A nanobody and its variants against a DUF1805 domain-containing protein

The starting design is a nanobody that sits against a patch of helix, strand and loop on a DUF1805 domain-containing protein from Euryarchaeota. Nothing here has been measured: the structures and all effects on binding are a model's predictions.

Target sequence: MAQQILCHQRTRLSYKDAFGYVIPVGETSLMTWVTDEGMIGTEGFDIEALAVFGVPAAIVGVSEESTLETLDDLMDAEVKAANLPAVQRRVEIGMSGREALNRM

Starting nanobody, numbered sequentially along the chain: EVKLVESGGGLVQPGGSLRLSCAASGGSSDVYIMGWYRQTPGKQRDLVADIISDDSTRYGDSVKGRFTISRDNTKNTVYLQMNSLKPEDTAVYYCARVEYFRSGGRLGNEKYWGQGTQVTVSS

Structure prediction before any mutation:
């Protein structure tokens, strides 16, 4: 029986570390990069709920003809939605995930 | 739908001051980021300063302590006070505004640019 492994990956942003997680759910995965203050993630994370706690968060995605398959894909993906705390950190629609996460 | 009009650029001697203004028309959102970028030939636009609708500010490293961004809520206008100007501050200064709006429970945005105003610091 092959086990899906929750991947804990660490990377260096411009001035802080980020930690990546892959959470298998059914036939899909929730993927996220988090910092000490905020996160970027795939569709499925409730970033408006996170806004209630003041947590900056953004959803990243790719064109309809592509899919997000790896944690590294999130860093190169585009912000498709951001919550108010992320906007207060100057996160914009269309930023790379990496640039957005650097602001969070 | 949003139009940005810059003013206040010009020629000034090193050590001098200028005040840029950027008036926005058509913007109706309570959530926006507005500010200034600058560009010299052959280079990308660099952040100078911006202010978000809740008055939080951000500055580029080379202008901290010399430039101040501010906002007049009643006129939908932001100002950039530029003091202690140096020849390296010479550039075209562009006003930018990021207008946020709710769509389907999420925030989206549109970004708008002014046409730019020339600032020249030269003896």

The binder's CDR2 gathers around target R90, with D50 forming a salt bridge, S56 a backbone hydrogen bond, and I52 and R58 packing alongside. From CDR1, I33 also touches target R90, and V31 rests on target L84. CDR3 covers target L84, V87 and the V91 to I93 loop, while its R102, R106 and K111 pair with target E48, E43 and E92, respectively. Each variant is built on and compared with the reference, meaning the best design so far.

I52L+R58E ranks better than the start and becomes the reference. Leucine at binder position 52 keeps the packing against target Q88 and R90 but lets go of V87. Glutamate at 58 still lies against target R90, without placing a positive charge near that residue and target R103 as arginine did. Either a better fit or less repulsion could account for the gain, and this pair alone cannot separate them.

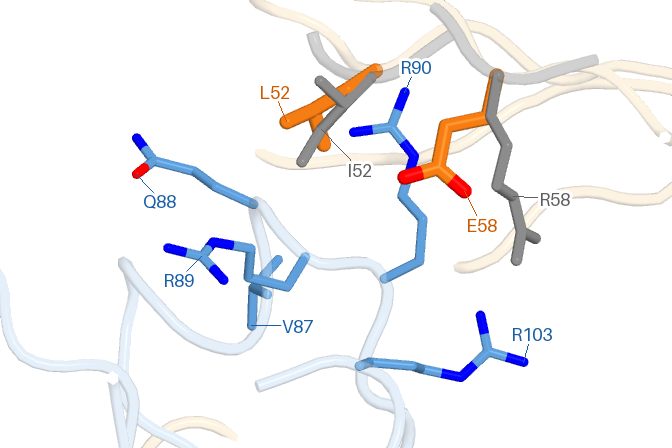
I52L+R58E near target V87, Q88, R90 and R103, with old side chains in gray, new ones in orange and target residues in blue. Only one of the repeated predictions is pictured each time, with dashes for its possible hydrogen bonds; the discussion ignores those that don't recur across predictions.

With Y100E, the modelled interface deteriorates sharply. The binder's tyrosine packs against target V87 and hydrogen bonds to the backbone of V91, whereas the glutamate variant has no reliable placement on the target. A carboxylate is presumably a poor substitute for a ring lying on a nonpolar side chain.

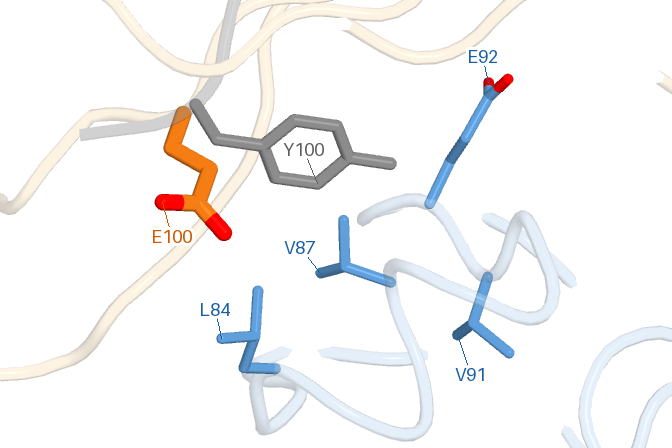
Y100E laid onto the reference pose, beside target L84, V87, V91 and E92.

E58N+S103G ranks worse. Asparagine only grazes target R90, where glutamate packed against it, and binder position 103 has no lasting contact as serine or glycine. CDR3 also shifts: R102 loses its salt bridge to target E48, while R106 reaches target I47 and L107 gains contacts with target A82 and V87. These mixed changes do not single out either mutation.

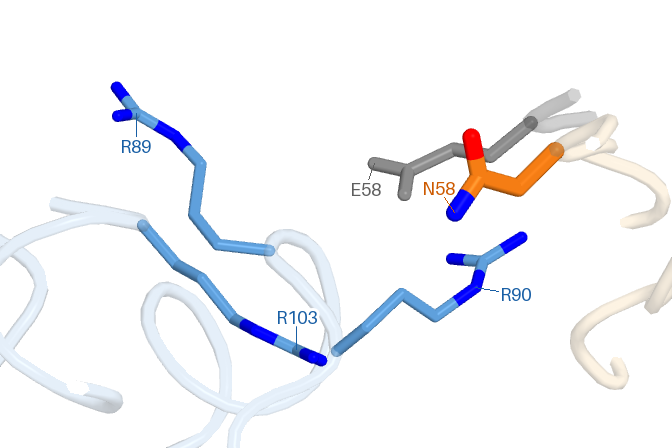
The E58N mutation beside target R89, R90 and R103.

E58Y+R102T is computed to be strongly unfavorable. It puts a bulky ring where the binder's glutamate met target R90 and removes the arginine that paired with target E48. The model no longer settles on a complex, and either change could be responsible.

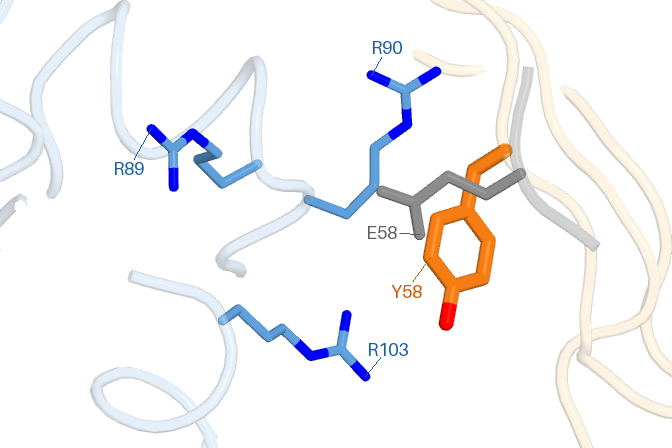
The E58Y mutation with target R89, R90 and R103.

L52E makes the nanobody far less likely to bind, by the model. Leucine lay against target Q88 and R90, and with glutamate no convincing arrangement emerges. An acid near an arginine can look attractive, but this position appears to need nonpolar packing, probably against the aliphatic parts of those side chains.

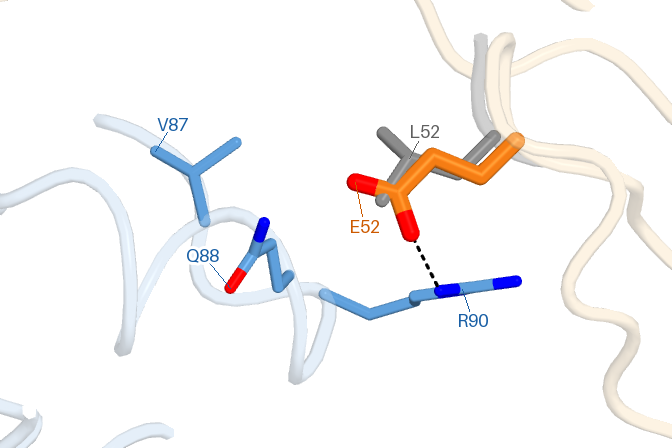
L52E next to target V87, Q88 and R90.

The predicted effect of L107V is strongly negative. This CDR3 leucine rests on the target's helical L84, and the valine variant cannot be placed with confidence. Valine is also hydrophobic, but it is shorter and branches next to the backbone, so reach or loop shape is the likely issue.

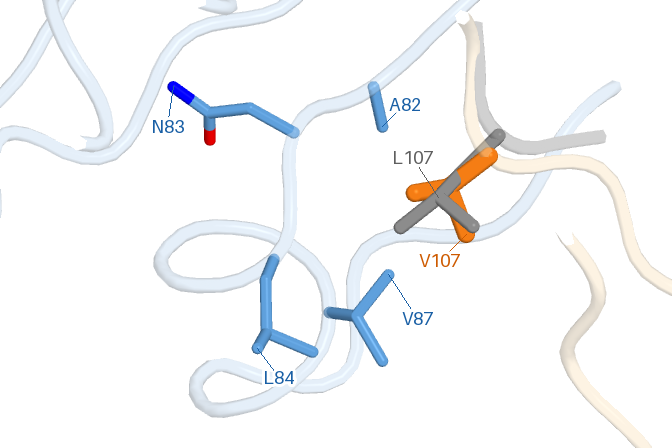
L107V among target A82, N83, L84 and V87.

T57Y+R106N ranks far worse. In the reference, binder T57 only brushes target R90, while binder R106 forms a salt bridge with target E43 and leans on A81. Asparagine has neither the charge nor the length of arginine, and tyrosine adds bulk to CDR2. With no dependable structure for the variant, the loss cannot be assigned to one of them.

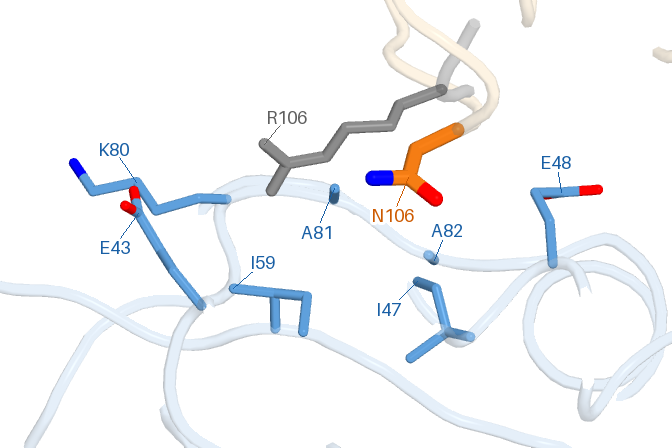
The R106N mutation with surrounding target residues, including E43, I47, E48 and A81.

On making N109Q, the modelled interface deteriorates. Glutamine still touches target I93 but loses the hydrogen bond that asparagine made to its backbone. The binder also loses the Y100 hydrogen bond to target V91, the K111 salt bridge to target E92 and the I33 contact with target R90. One extra methylene seems enough to put the binder out of register with this loop.

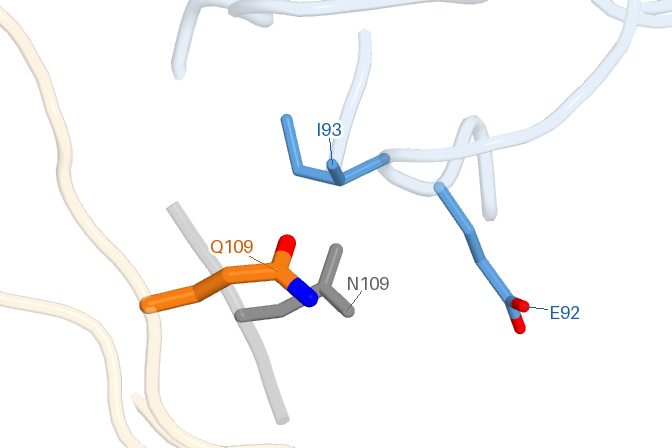
N109Q beside target E92 and I93.

R106W is computed to be very unfavorable. Tryptophan gives up the salt bridge to target E43, keeps the contact with A81 and spreads onto I47 and I59, while binder L107 gains a backbone hydrogen bond to target A82. More packing therefore need not mean a better prediction. The cost may come from fitting a large, rigid ring beside the target's acidic residues, though the contacts do not establish that.

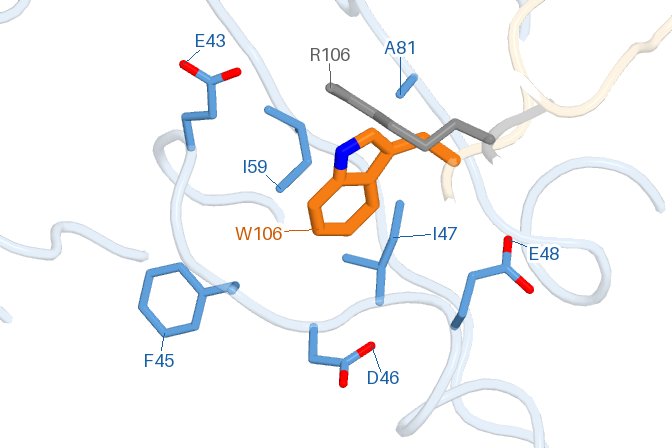
R106W among target residues including E43, I47, I59 and A81.

V31I has a positive predicted effect and is carried forward in the reference. Both side chains sit on target L84, and isoleucine's extra carbon plausibly fills that contact better. CDR3 adjusts too: L107 adds a backbone hydrogen bond to target A82 and packing on V87, R106 reaches target I47, and R102 loses target E48. The same shifts accompany the poorer E58N+S103G, so they are not a sufficient explanation.

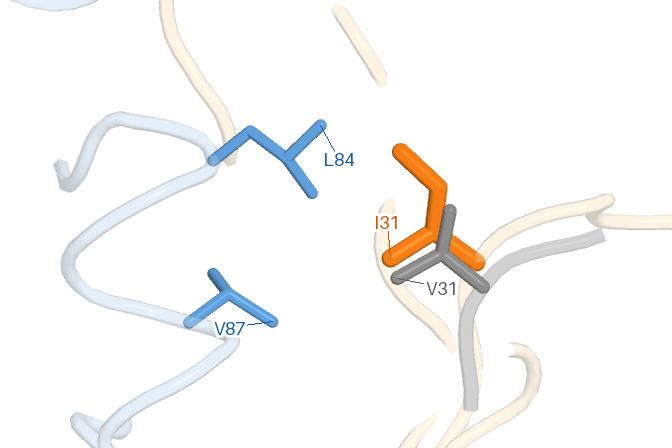
V31I beside target L84 and V87.

D50T+G105V ranks far below the new reference. The binder's aspartate both packed against target R90 and paired with its charge, whereas threonine hardly reaches it. Valine at 105 presses on target E48, which glycine scarcely touched. The lost salt bridge is a natural suspect, but replacing a flexible loop glycine could also be costly.

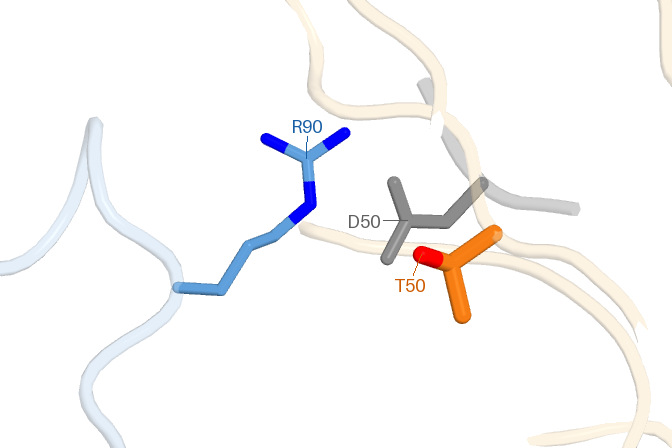
The D50T mutation next to target R90.

By the model, D50R+R106D is much less likely to bind. Both mutations reverse the binder's half of a salt bridge, so that in the reference geometry arginine would face target R90 and aspartate would face target E43. No trustworthy complex results. Repulsion is a reasonable inference, although each site's share is unknown.

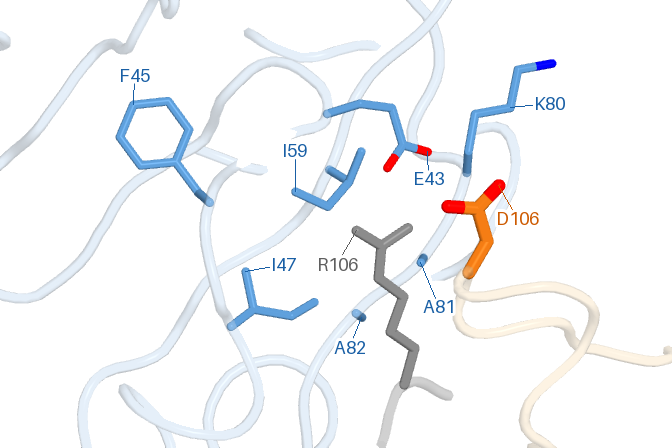
The R106D mutation laid onto the reference pose, near target residues including E43, I47 and A81.

G108D leaves the ranking about where it is, and the reference keeps its glycine. Aspartate, like glycine, makes only glancing contact with target I93. Binder R102 regains target E48, while R106 loses target I47 and L107 loses target A82 and V87. The position appears to have room for a side chain, but this one adds no clear benefit.

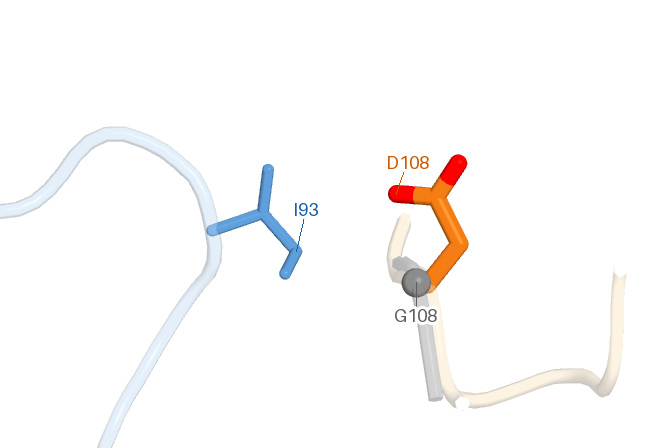
G108D beside target I93.

With G108V, the modelled interface improves, and this variant becomes the reference. Valine packs against target A81 and I93, where glycine offered almost nothing, and binder R102 recovers its salt bridge to target E48. Aspartate restores that bridge too, so the advantage more likely comes from covering a nonpolar patch while keeping the neighboring CDR3 contacts.

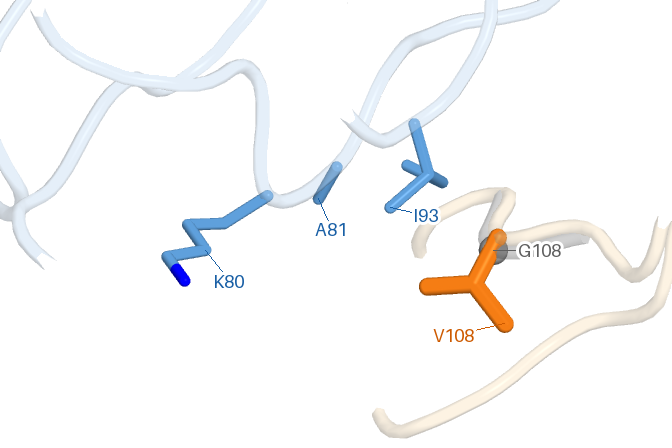
G108V with target K80, A81 and I93.

L52F is computed to be unfavorable. Phenylalanine retains leucine's contacts with target Q88 and R90 and adds V87, but binder V108 comes away from target A81. The larger ring may alter how the nanobody seats. The penalty is milder than for glutamate, consistent with a site that prefers a hydrophobic residue of moderate size.

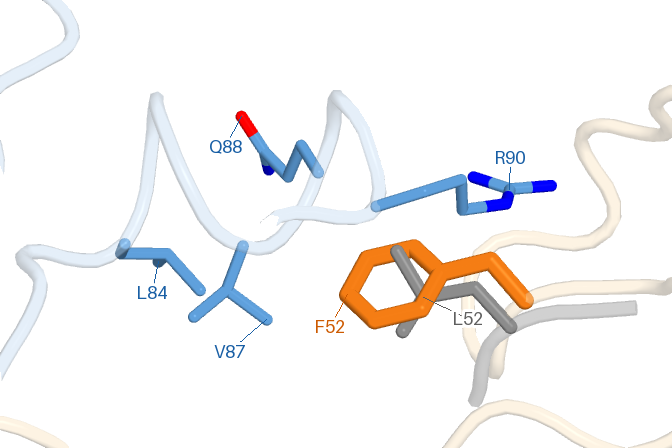
L52F among target L84, V87, Q88 and R90.

Y100M+K111R has a large negative predicted effect. Methionine still meets target V87 but cannot make tyrosine's hydrogen bond to the V91 backbone. Arginine keeps the salt bridge to target E92 without lysine's packing. Contacts from binder R106, L107 and V108 to target I47, N83 and A81, respectively, also disappear, suggesting that the pair loosens CDR3 more widely.

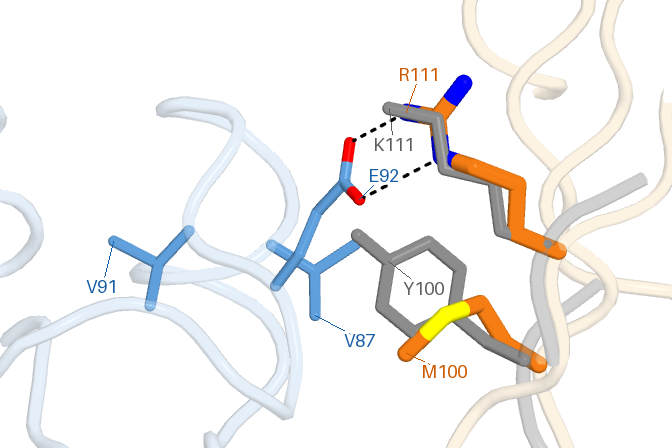
Y100M+K111R beside target V87, V91 and E92.

D54G+Y100P ranks far worse than the reference. Binder D54 had only marginal contact with target Q88, while Y100 engaged target V87 and V91, and the variant finds no well-defined position. Proline removes the aromatic ring and hydroxyl and constrains the backbone. That reading agrees with the other replacements of Y100, though the glycine may contribute.

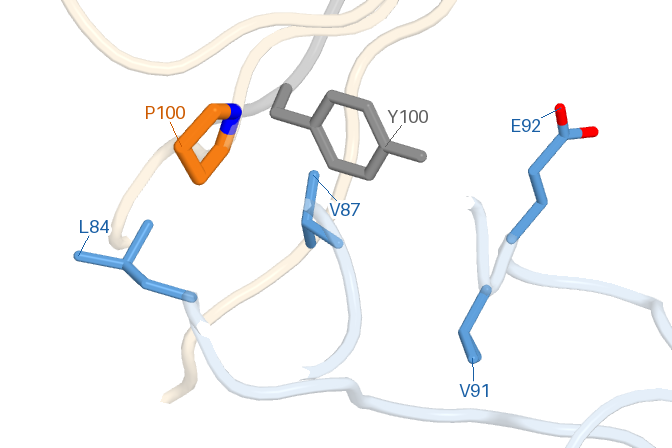
The Y100P mutation with target L84, V87, V91 and E92.

E58N+R106G is computed to be roughly neutral and is not kept. Here asparagine maintains the packing on target R90. Glycine gives up the salt bridge to target E43 and only skims I47 and A81, and binder L107 and V108 lose their contacts with target N83 and A81. The contacts do not explain why this costs so little. Unless E58N compensates, the E43 bridge is dispensable, which suggests that the earlier variants at 106 suffer from what they introduce, or from their partner mutations.

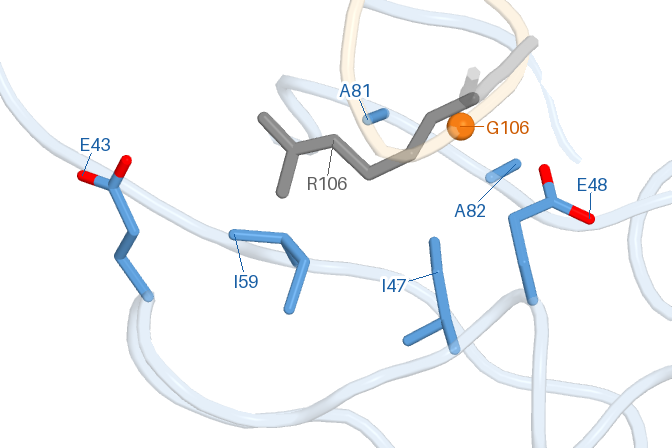
The R106G mutation near target E43, I47, E48, I59, A81 and A82.

E58R, a return to the starting residue, ranks about the same, so glutamate stays. Arginine packs against target R90 and again brings like charge close to it and to target R103, while binder L52 loses its R90 contact. Charge at 58 thus seems to matter little in this background. That points toward I52L as the useful half of I52L+R58E, although it is never tested alone.

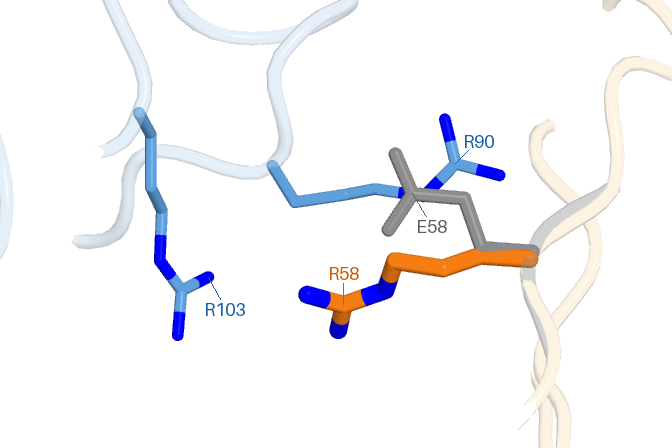
E58R beside target R90 and R103.

The best design overall carries V31I+I52L+R58E+G108V. It ranks far better than the start, and its interface is predicted with confidence.

Final sequence: EVKLVESGGGLVQPGGSLRLSCAASGGSSDIYIMGWYRQTPGKQRDLVADILSDDSTEYGDSVKGRFTISRDNTKNTVYLQMNSLKPEDTAVYYCARVEYFRSGGRLVNEKYWGQGTQVTVSS

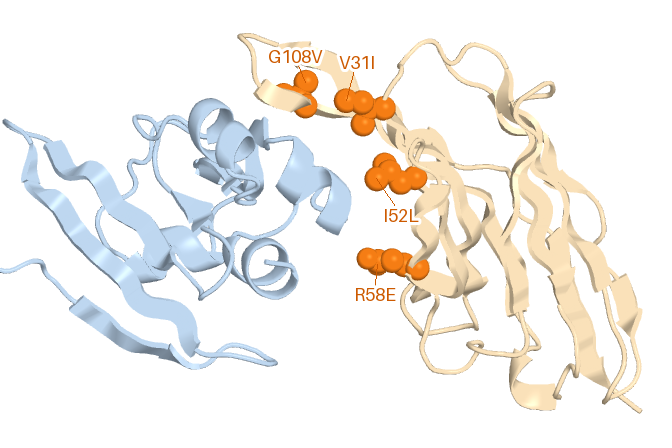
The whole final complex, with the target in pale blue, the binder in pale orange and the side chains that differ from the start as orange spheres.

Against this target, the predictions favor a binder that surrounds R90 and lays well-fitted aliphatic side chains over the nearby surface. On the binder, that means isoleucine at 31 and leucine at 107 against target L84, valine at 108 against target A81 and I93, and leucine at 52 against target Q88 and R90. They also favor hydrogen bonds to the target's loop backbone, from binder Y100 to V91 and from binder N109 to I93. Binder D50 opposite target R90 looks worth keeping, as do R102 and K111 opposite the target's glutamates, although these are only changed in double mutations. Binder position 58 is more permissive, and 106 can apparently do without arginine but does not suit tryptophan.

The predictions disfavor acids at binder positions 52 and 100, an aromatic ring at 52, and reversing the charges at 50 and 106 together. They also argue for care with conservative swaps, since one carbon fewer at 107 or one more at 109 is enough to worsen the modelled interface.